Scientist: What surface does the binder cover on our target, the DUF5071 domain-containing protein from Chryseobacterium?

The target sequence is: MNIKSLKKHFYKTLFPPRFDSKKVEELHQFISENDSITDYWEVGGLLSEFINIIKHFNEEDIQCFFKTIDSWDSYHLVMIADKLMETHVKASVNYDLGKIYFKIFLSYEKFDSYYLLDNLEMIFTMYQSKLDIETQISIASKIKFLYQHKQINKQQFESNLLFINNLNNEDGIYN

The starting minibinder, 80 residues long, is: MSRGGLNRALFESHVRRYARYLREVERALAAGRFDYELHKDQLINIAFLQKHHPGAPEAQRLYARAAELAPLLEAAHRAQ

Predicted complex (target, then binder):
Amino acid sequence: MNIKSLKKHFYKTLFPPRFDSKKVEELHQFISENDSITDYWEVGGLLSEFINIIKHFNEEDIQCFFKTIDSWDSYHLVMIADKLMETHVKASVNYDLGKIYFKIFLSYEKFDSYYLLDNLEMIFTMYQSKLDIETQISIASKIKFLYQHKQINKQQFESNLLFINNLNNEDGIYN
Amino acid sequence: MSRGGLNRALFESHVRRYARYLREVERALAAGRFDYELHKDQLINIAFLQKHHPGAPEAQRLYARAAELAPLLEAAHRAQ
Repeated sequence: MNIKSLKKHFYKTLFPPRFDSKKVEELHQFISENDSITDYWEVGGLLSEFINIIKHFNEEDIQCFFKTIDSWDSYHLVMIADKLMETHVKASVNYDLGKIYFKIFLSYEKFDSYYLLDNLEMIFTMYQSKLDIETQISIASKIKFLYQHKQINKQQFESNLLFINNLNNEDGIYN
Repeated sequence: MSRGGLNRALFESHVRRYARYLREVERALAAGRFDYELHKDQLINIAFLQKHHPGAPEAQRLYARAAELAPLLEAAHRAQ
């Protein structure tokens, strides 16, 4: 472990992440306590607890999550993204969870984010999120980055880029 | 967990989740009570699993059943 890594370790130990939102702190605690049981959460159990935390997010809670996203463990972010694909979560929450998925995808720095990429079209289909042009450009750039760094194959690159570009073409017909 | 292990674990988790979805659709159709939007999303999610894992026997089996249930769900929805 080099000196720079050691400094980061001690800083995180002495100054753990703080959240301005009690709901975001509750989510962080819940995921941290339950990250050893990732295979399956049933409706009425841990999934119900997850739903109860996120269904009460207001805009300030969502912005708190977005502002702090780089401080979250990447495995925990993948767990959250996976649960956003659960139809009972979608059915129980009345705001656009797809945008949270896209923020996780764009903020996830590990090169093995192809799981999140493979489900991008499904998430868009489920939530029918309206993506502004800047977000669509960012997603396209992330897909190119993953391909350039050999994290995805040519077929994954071409199919996902075609999907995003078709969205831009439909929205950009009059631009 | 290694990156390869995480992706395999997530695939296997999805296979189990989508098997549960099929059981939920079957029970709802048999009971005559169902949430159409929920169950439509459930069948669509299974179609995406097959699209992304076309060589996987688990995904093929799940999709085959979803394809049988889809017209039944549509017919039940129209009858309401």

Colleague: It covers helices and adjoining loops where tyrosines and methionines lie among acidic side chains. Every structure and binding outcome here comes from computation, and none from measurement. Each design is built on, and compared with, the best so far, the incumbent.

Scientist: Do you think p.Arg3His/p.Ser13Tyr pushes the binder's affinity up or down?

Colleague: Far down, by prediction. Both sit in the first helix. Arg3 only grazes the target, whereas histidine rests against target Tyr114 and Gln151. Tyr13 trades serine's hydrogen bond to the target's Asp39 backbone for contacts with its Glu42, Asp82 and Lys83. Elsewhere, binder Asn7 and Asn45 lose hydrogen bonds, so the fit may be disturbed, though neither substitution can be blamed alone.

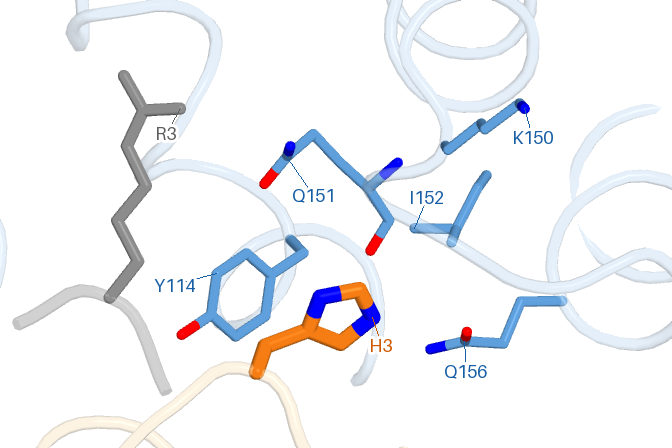
The p.Arg3His site near target Tyr114 and Gln151, with the old binder laid onto the new pose, the old side chain gray, the new orange and target residues blue. The close-ups each come from a single predicted structure, whose polar contacts are dashed; the text counts only contacts that most of the models share.

Scientist: Weaker or stronger: the binder with p.Arg3Tyr/p.Arg20Lys?

Colleague: Weaker, as modelled. Tyr3 finds no steady partner. Further along the first helix, Arg20 has a salt bridge with target Glu86 that lysine fails to keep. Lysine's shorter reach may matter, but the two substitutions aren't separated.

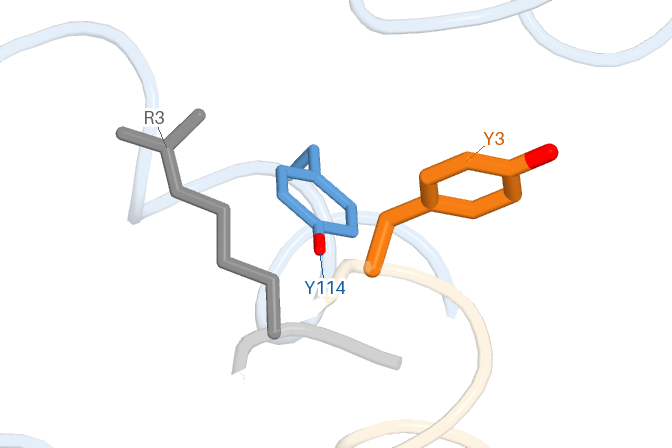
The p.Arg3Tyr site and target Tyr114, with the old binder laid onto the new pose.

Scientist: Would you label p.Phe48Lys a gain, a loss or neutral for binding?

Colleague: A large predicted loss. Phe48, in the second helix, lies across target Glu121, Met122 and Thr125. Lysine keeps only the Met122 contact and adds a hydrogen bond to the target's Asp118 backbone. A thin, charged chain probably cannot replace the ring's broad nonpolar face.

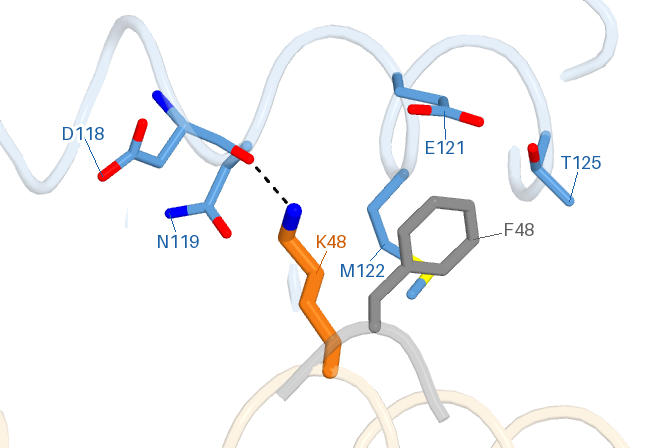
The p.Phe48Lys site with target Asp118, Glu121, Met122 and Thr125.

Scientist: Does p.Asn7Leu move affinity up or down?

Colleague: Up, the prediction says. In the first helix, Asn7 touches target Tyr114 and hydrogen-bonds to it. Leucine gives up that bond but nestles against both Tyr114 and Tyr115, which suggests that these rings favor a nonpolar neighbor. Binder Gln42 also gains a hydrogen bond to target Thr87. This design becomes the incumbent.

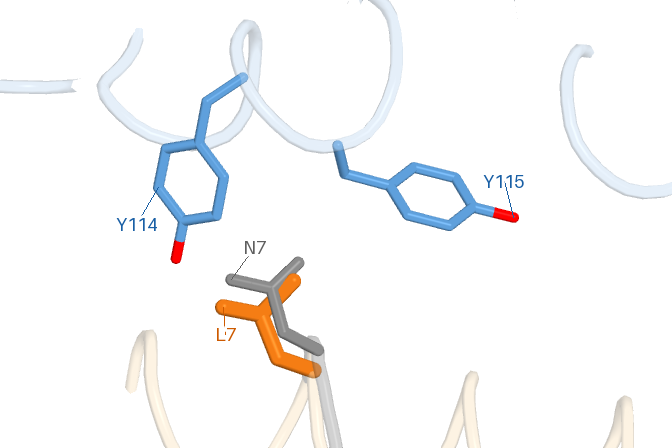
The p.Asn7Leu site with target Tyr114 and Tyr115.

Scientist: Is the binder weaker or stronger with p.Arg3Leu/p.Asp41Tyr?

Colleague: It is predicted to be much weaker. In the incumbent, Arg3 leans on target Phe111 and Tyr114 and hydrogen-bonds to Gln151, while leucine merely brushes target Asp112. In the second helix, Asp41 touches target Thr87 and forms a salt bridge with Lys90. Tyrosine reaches target Lys90, Thr125 and Met126 but carries no charge. Lost polar contacts at either site could be responsible.

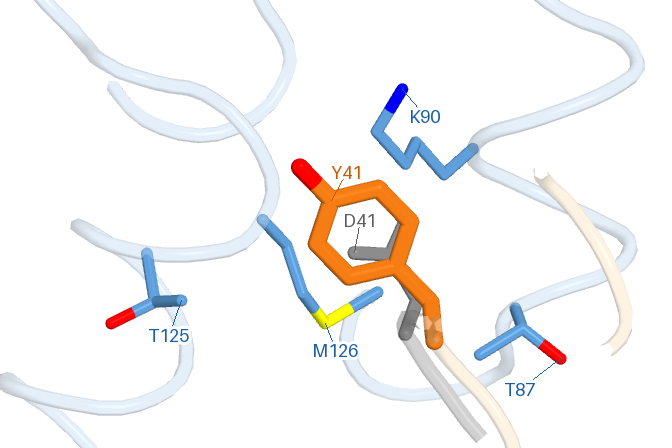
The p.Asp41Tyr site with target Thr87, Lys90, Thr125 and Met126.

Scientist: Gain, loss or neutral for p.Asn45Gln/p.His52Arg?

Colleague: A computed gain. Both are in the second helix. Gln45 keeps asparagine's hydrogen bond to the target's Met85 backbone and its contact with Met122, and the longer chain also reaches Met126. Arg52 stays against target Asp118, but hydrogen-bonds to Asn119 instead of the Asp118 backbone. A positive charge plausibly suits that acidic neighborhood. Binder His14 loses its hold on target Tyr115, yet the pair wins, and both substitutions join the incumbent with the credit undivided.

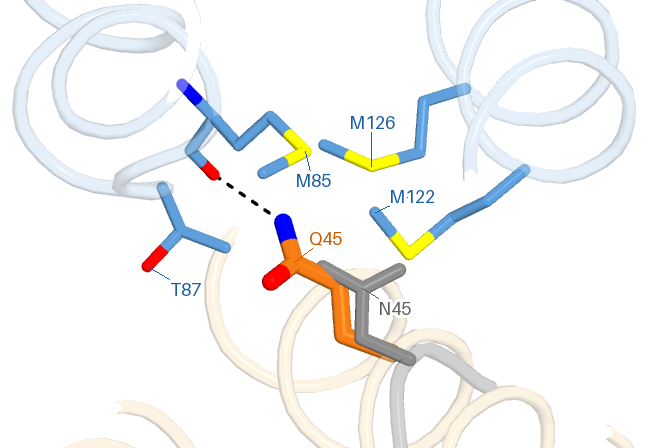
The p.Asn45Gln site with target Met85, Thr87, Met122 and Met126.

Scientist: I'd welcome your opinion on whether p.Leu72Glu pushes affinity up or down.

Colleague: Neither direction, it seems from the prediction. Position 72 is in the binder's third helix, where neither side chain steadily touches the target. The incumbent stays.

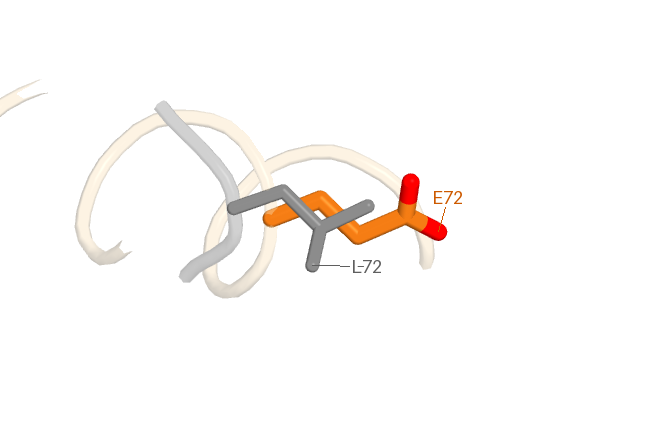
The p.Leu72Glu site, with no target residue close enough to draw.

Scientist: Weaker or stronger with p.Arg17Tyr/p.Tyr21Arg?

Colleague: Far weaker, as computed. In the first helix, Arg17 forms salt bridges with target Asp82 and Glu86, while Tyr21 hydrogen-bonds to target Glu86 and Thr87. After the swap, Tyr17 takes over contacts with Glu86 and Thr87, but Arg21 pairs with target Glu42, and the original bridges are gone. The binder's net charge is unchanged, so placement of these side chains appears to be what matters.

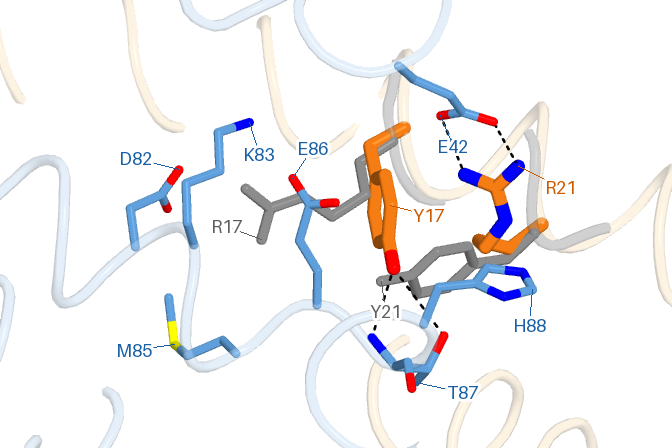
The p.Arg17Tyr/p.Tyr21Arg sites with target Glu42, Asp82, Glu86 and Thr87.

Scientist: How would you label p.Phe48His: gain, loss or neutral?

Colleague: A predicted loss. Histidine still touches target Met122 and bonds to the Asp118 backbone, but gives up phenylalanine's contacts with Glu121 and Thr125. The smaller, more polar ring probably covers this patch less well.

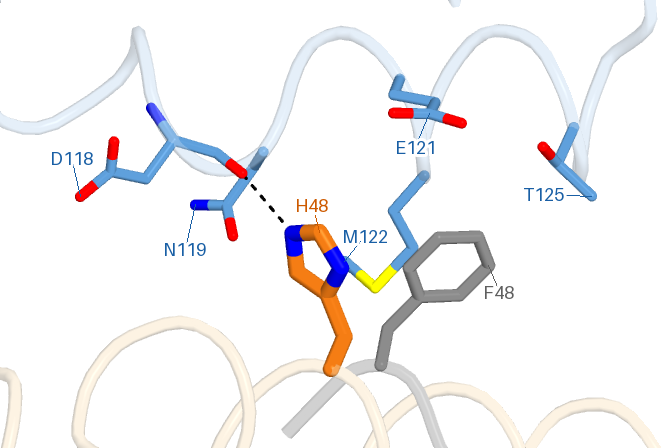
The p.Phe48His site with target Asp118, Glu121, Met122 and Thr125.

Scientist: Which way does p.Gln45Ala/p.Phe48His push affinity?

Colleague: Down, in the model. Ala45 hardly reaches target Met122, losing glutamine's bond to the Met85 backbone and its contact with Met126. His48 touches target Glu121 and Met122 but misses Thr125. Since p.Phe48His is unfavorable by itself, alanine's share is uncertain.

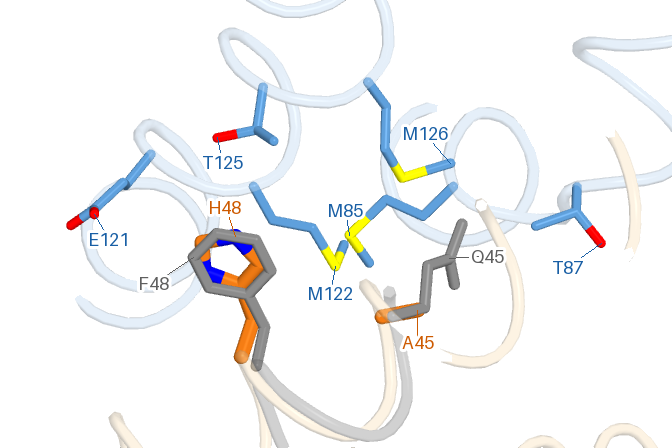
The p.Gln45Ala/p.Phe48His sites with target Met85, Glu121, Met122, Thr125 and Met126.

Scientist: Weaker or stronger: the binder with p.Phe48Ile?

Colleague: Weaker, by prediction. Isoleucine keeps target Met122 and Thr125 but loses Glu121. Binder Arg52 exchanges its earlier contacts for salt bridges with target Asp118 and Glu121, without rescuing the design. Nonpolar character alone seems insufficient at position 48, where the ring's size and flatness may also count.

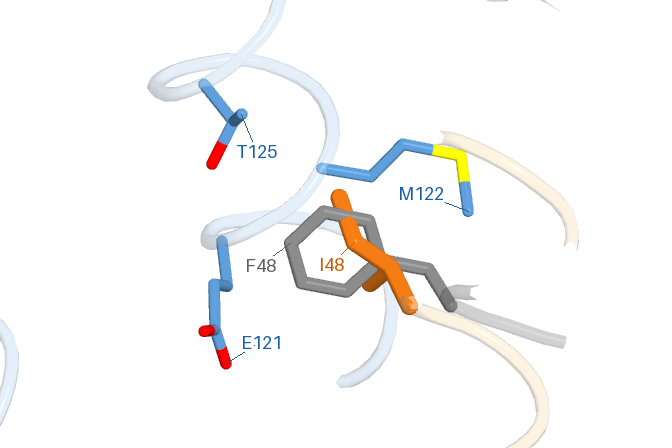
The p.Phe48Ile site with target Glu121, Met122 and Thr125.

Scientist: Is p.Arg3Lys/p.Arg17His a gain, a loss or neutral?

Colleague: A large computed loss. Lys3 retains arginine's contact with target Tyr114 but lets go of Gln151. His17 hydrogen-bonds to target Glu42 and Glu86, in place of Arg17's salt bridges to Asp82 and Glu86. Short and mostly uncharged, histidine likely suits that acidic pair poorly, although Lys3 may contribute too.

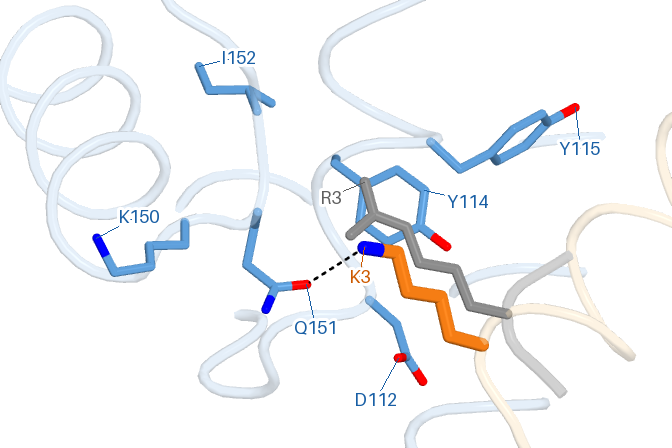
The p.Arg3Lys site with target Asp112, Tyr114, Tyr115 and Gln151.

Scientist: Does p.Ala67Glu send affinity up or down?

Colleague: Neither, as modelled. Alanine and glutamate both lack a lasting target contact from this third-helix position. Binder Leu10 picks up target Asp82 with no evident benefit, and the substitution isn't kept.

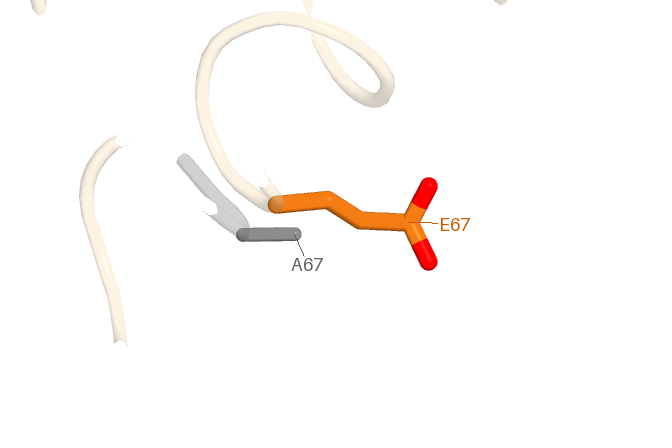
The p.Ala67Glu site, with no target residue near enough to show.

Scientist: And with p.Ala75Arg, weaker or stronger?

Colleague: Neither, the prediction suggests. Like alanine, the much longer arginine finds no steady partner from the third helix, so the incumbent stands.

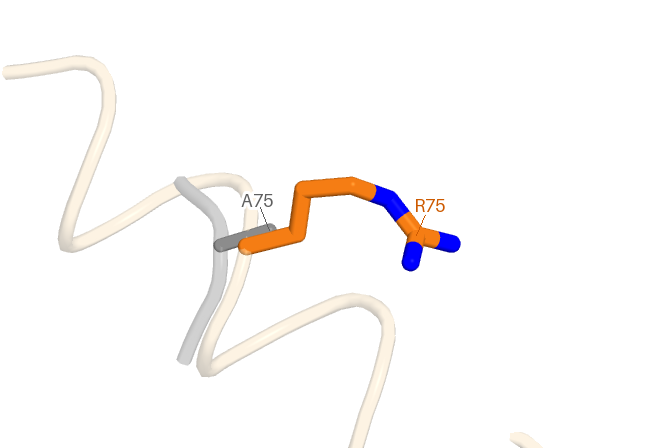
The p.Ala75Arg site, with no target residue in drawing range.

Scientist: Label p.His39Asn for me: gain, loss or neutral?

Colleague: Neutral, as computed. This position is in the second helix, but neither residue engages the target. Binder Arg20 shifts from target Tyr40 to Glu42, among other changes with little apparent net effect. His39 is retained.

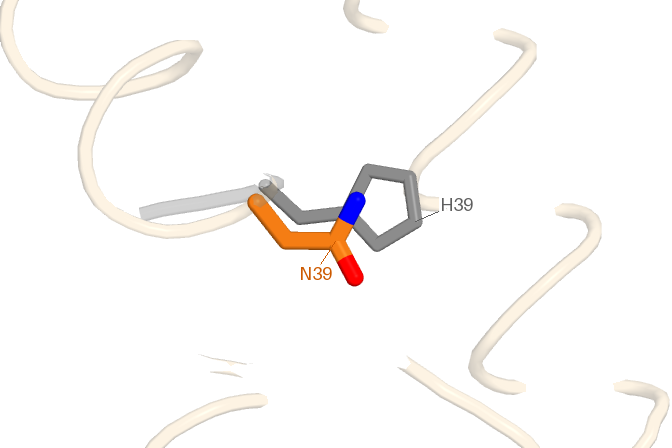
The p.His39Asn site, with no target residue close enough to draw.

Scientist: Would you expect p.His77Arg to push affinity up or down?

Colleague: Neither direction is predicted. Near the end of the third helix, neither histidine nor arginine holds on to the target, and the incumbent is unchanged.

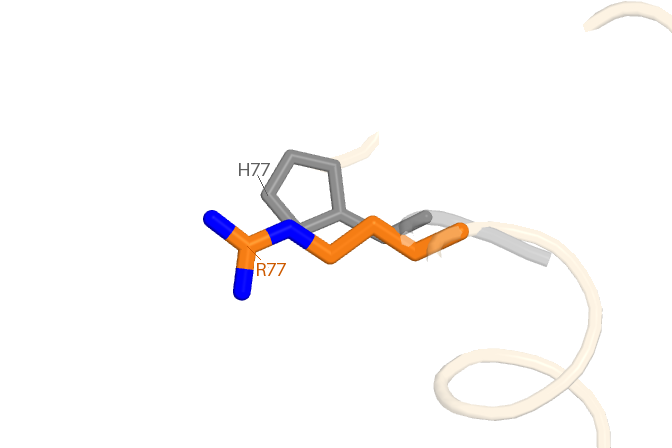
The p.His77Arg site, with no target residue near enough to show.

Scientist: Which design is best overall?

Colleague: The one carrying p.Asn7Leu/p.Asn45Gln/p.His52Arg. It is predicted to bind far better than the start, and its interface is modelled with confidence.

Its sequence is: MSRGGLLRALFESHVRRYARYLREVERALAAGRFDYELHKDQLIQIAFLQKRHPGAPEAQRLYARAAELAPLLEAAHRAQ

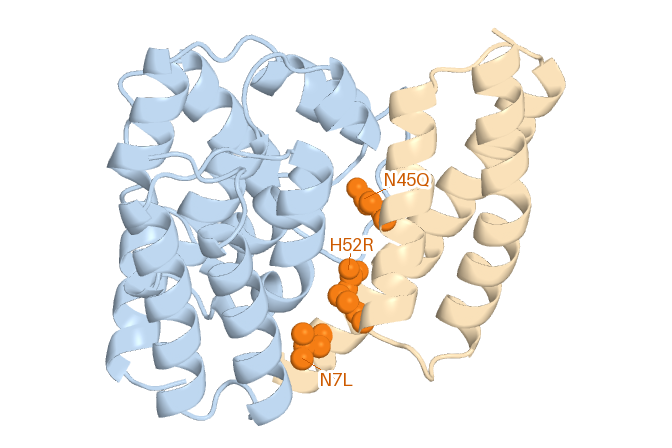
The whole final complex, with the target pale blue, the binder pale orange and the p.Asn7Leu/p.Asn45Gln/p.His52Arg side chains as orange spheres.

Scientist: So what does this target want from a binder?

Colleague: Along the first helix, the predictions favor nonpolar side chains followed by charged and polar ones. Binder Leu7 covers target Tyr114 and Tyr115, with Leu6 and Leu10 alongside. Binder Arg17 and Arg20 supply long, positive side chains to the target's Asp82 and Glu86 patch, Tyr21 bonds to target Glu86 and Thr87, and Arg3 reaches target Gln151.

Along the second helix, they favor an acid at 41 opposite target Lys90, glutamine at 45 among the target's methionines, phenylalanine at 48 over target Met122, and arginine at 52 beside target Asp118. Among these interface positions, only 7 and 48 are tested singly, so the other preferences are less certain.

The predictions argue against replacing Phe48 with lysine, histidine or isoleucine, and against trading away the salt bridges of binder positions 17, 20 and 41. Substitutions away from the interface bring no expected gain.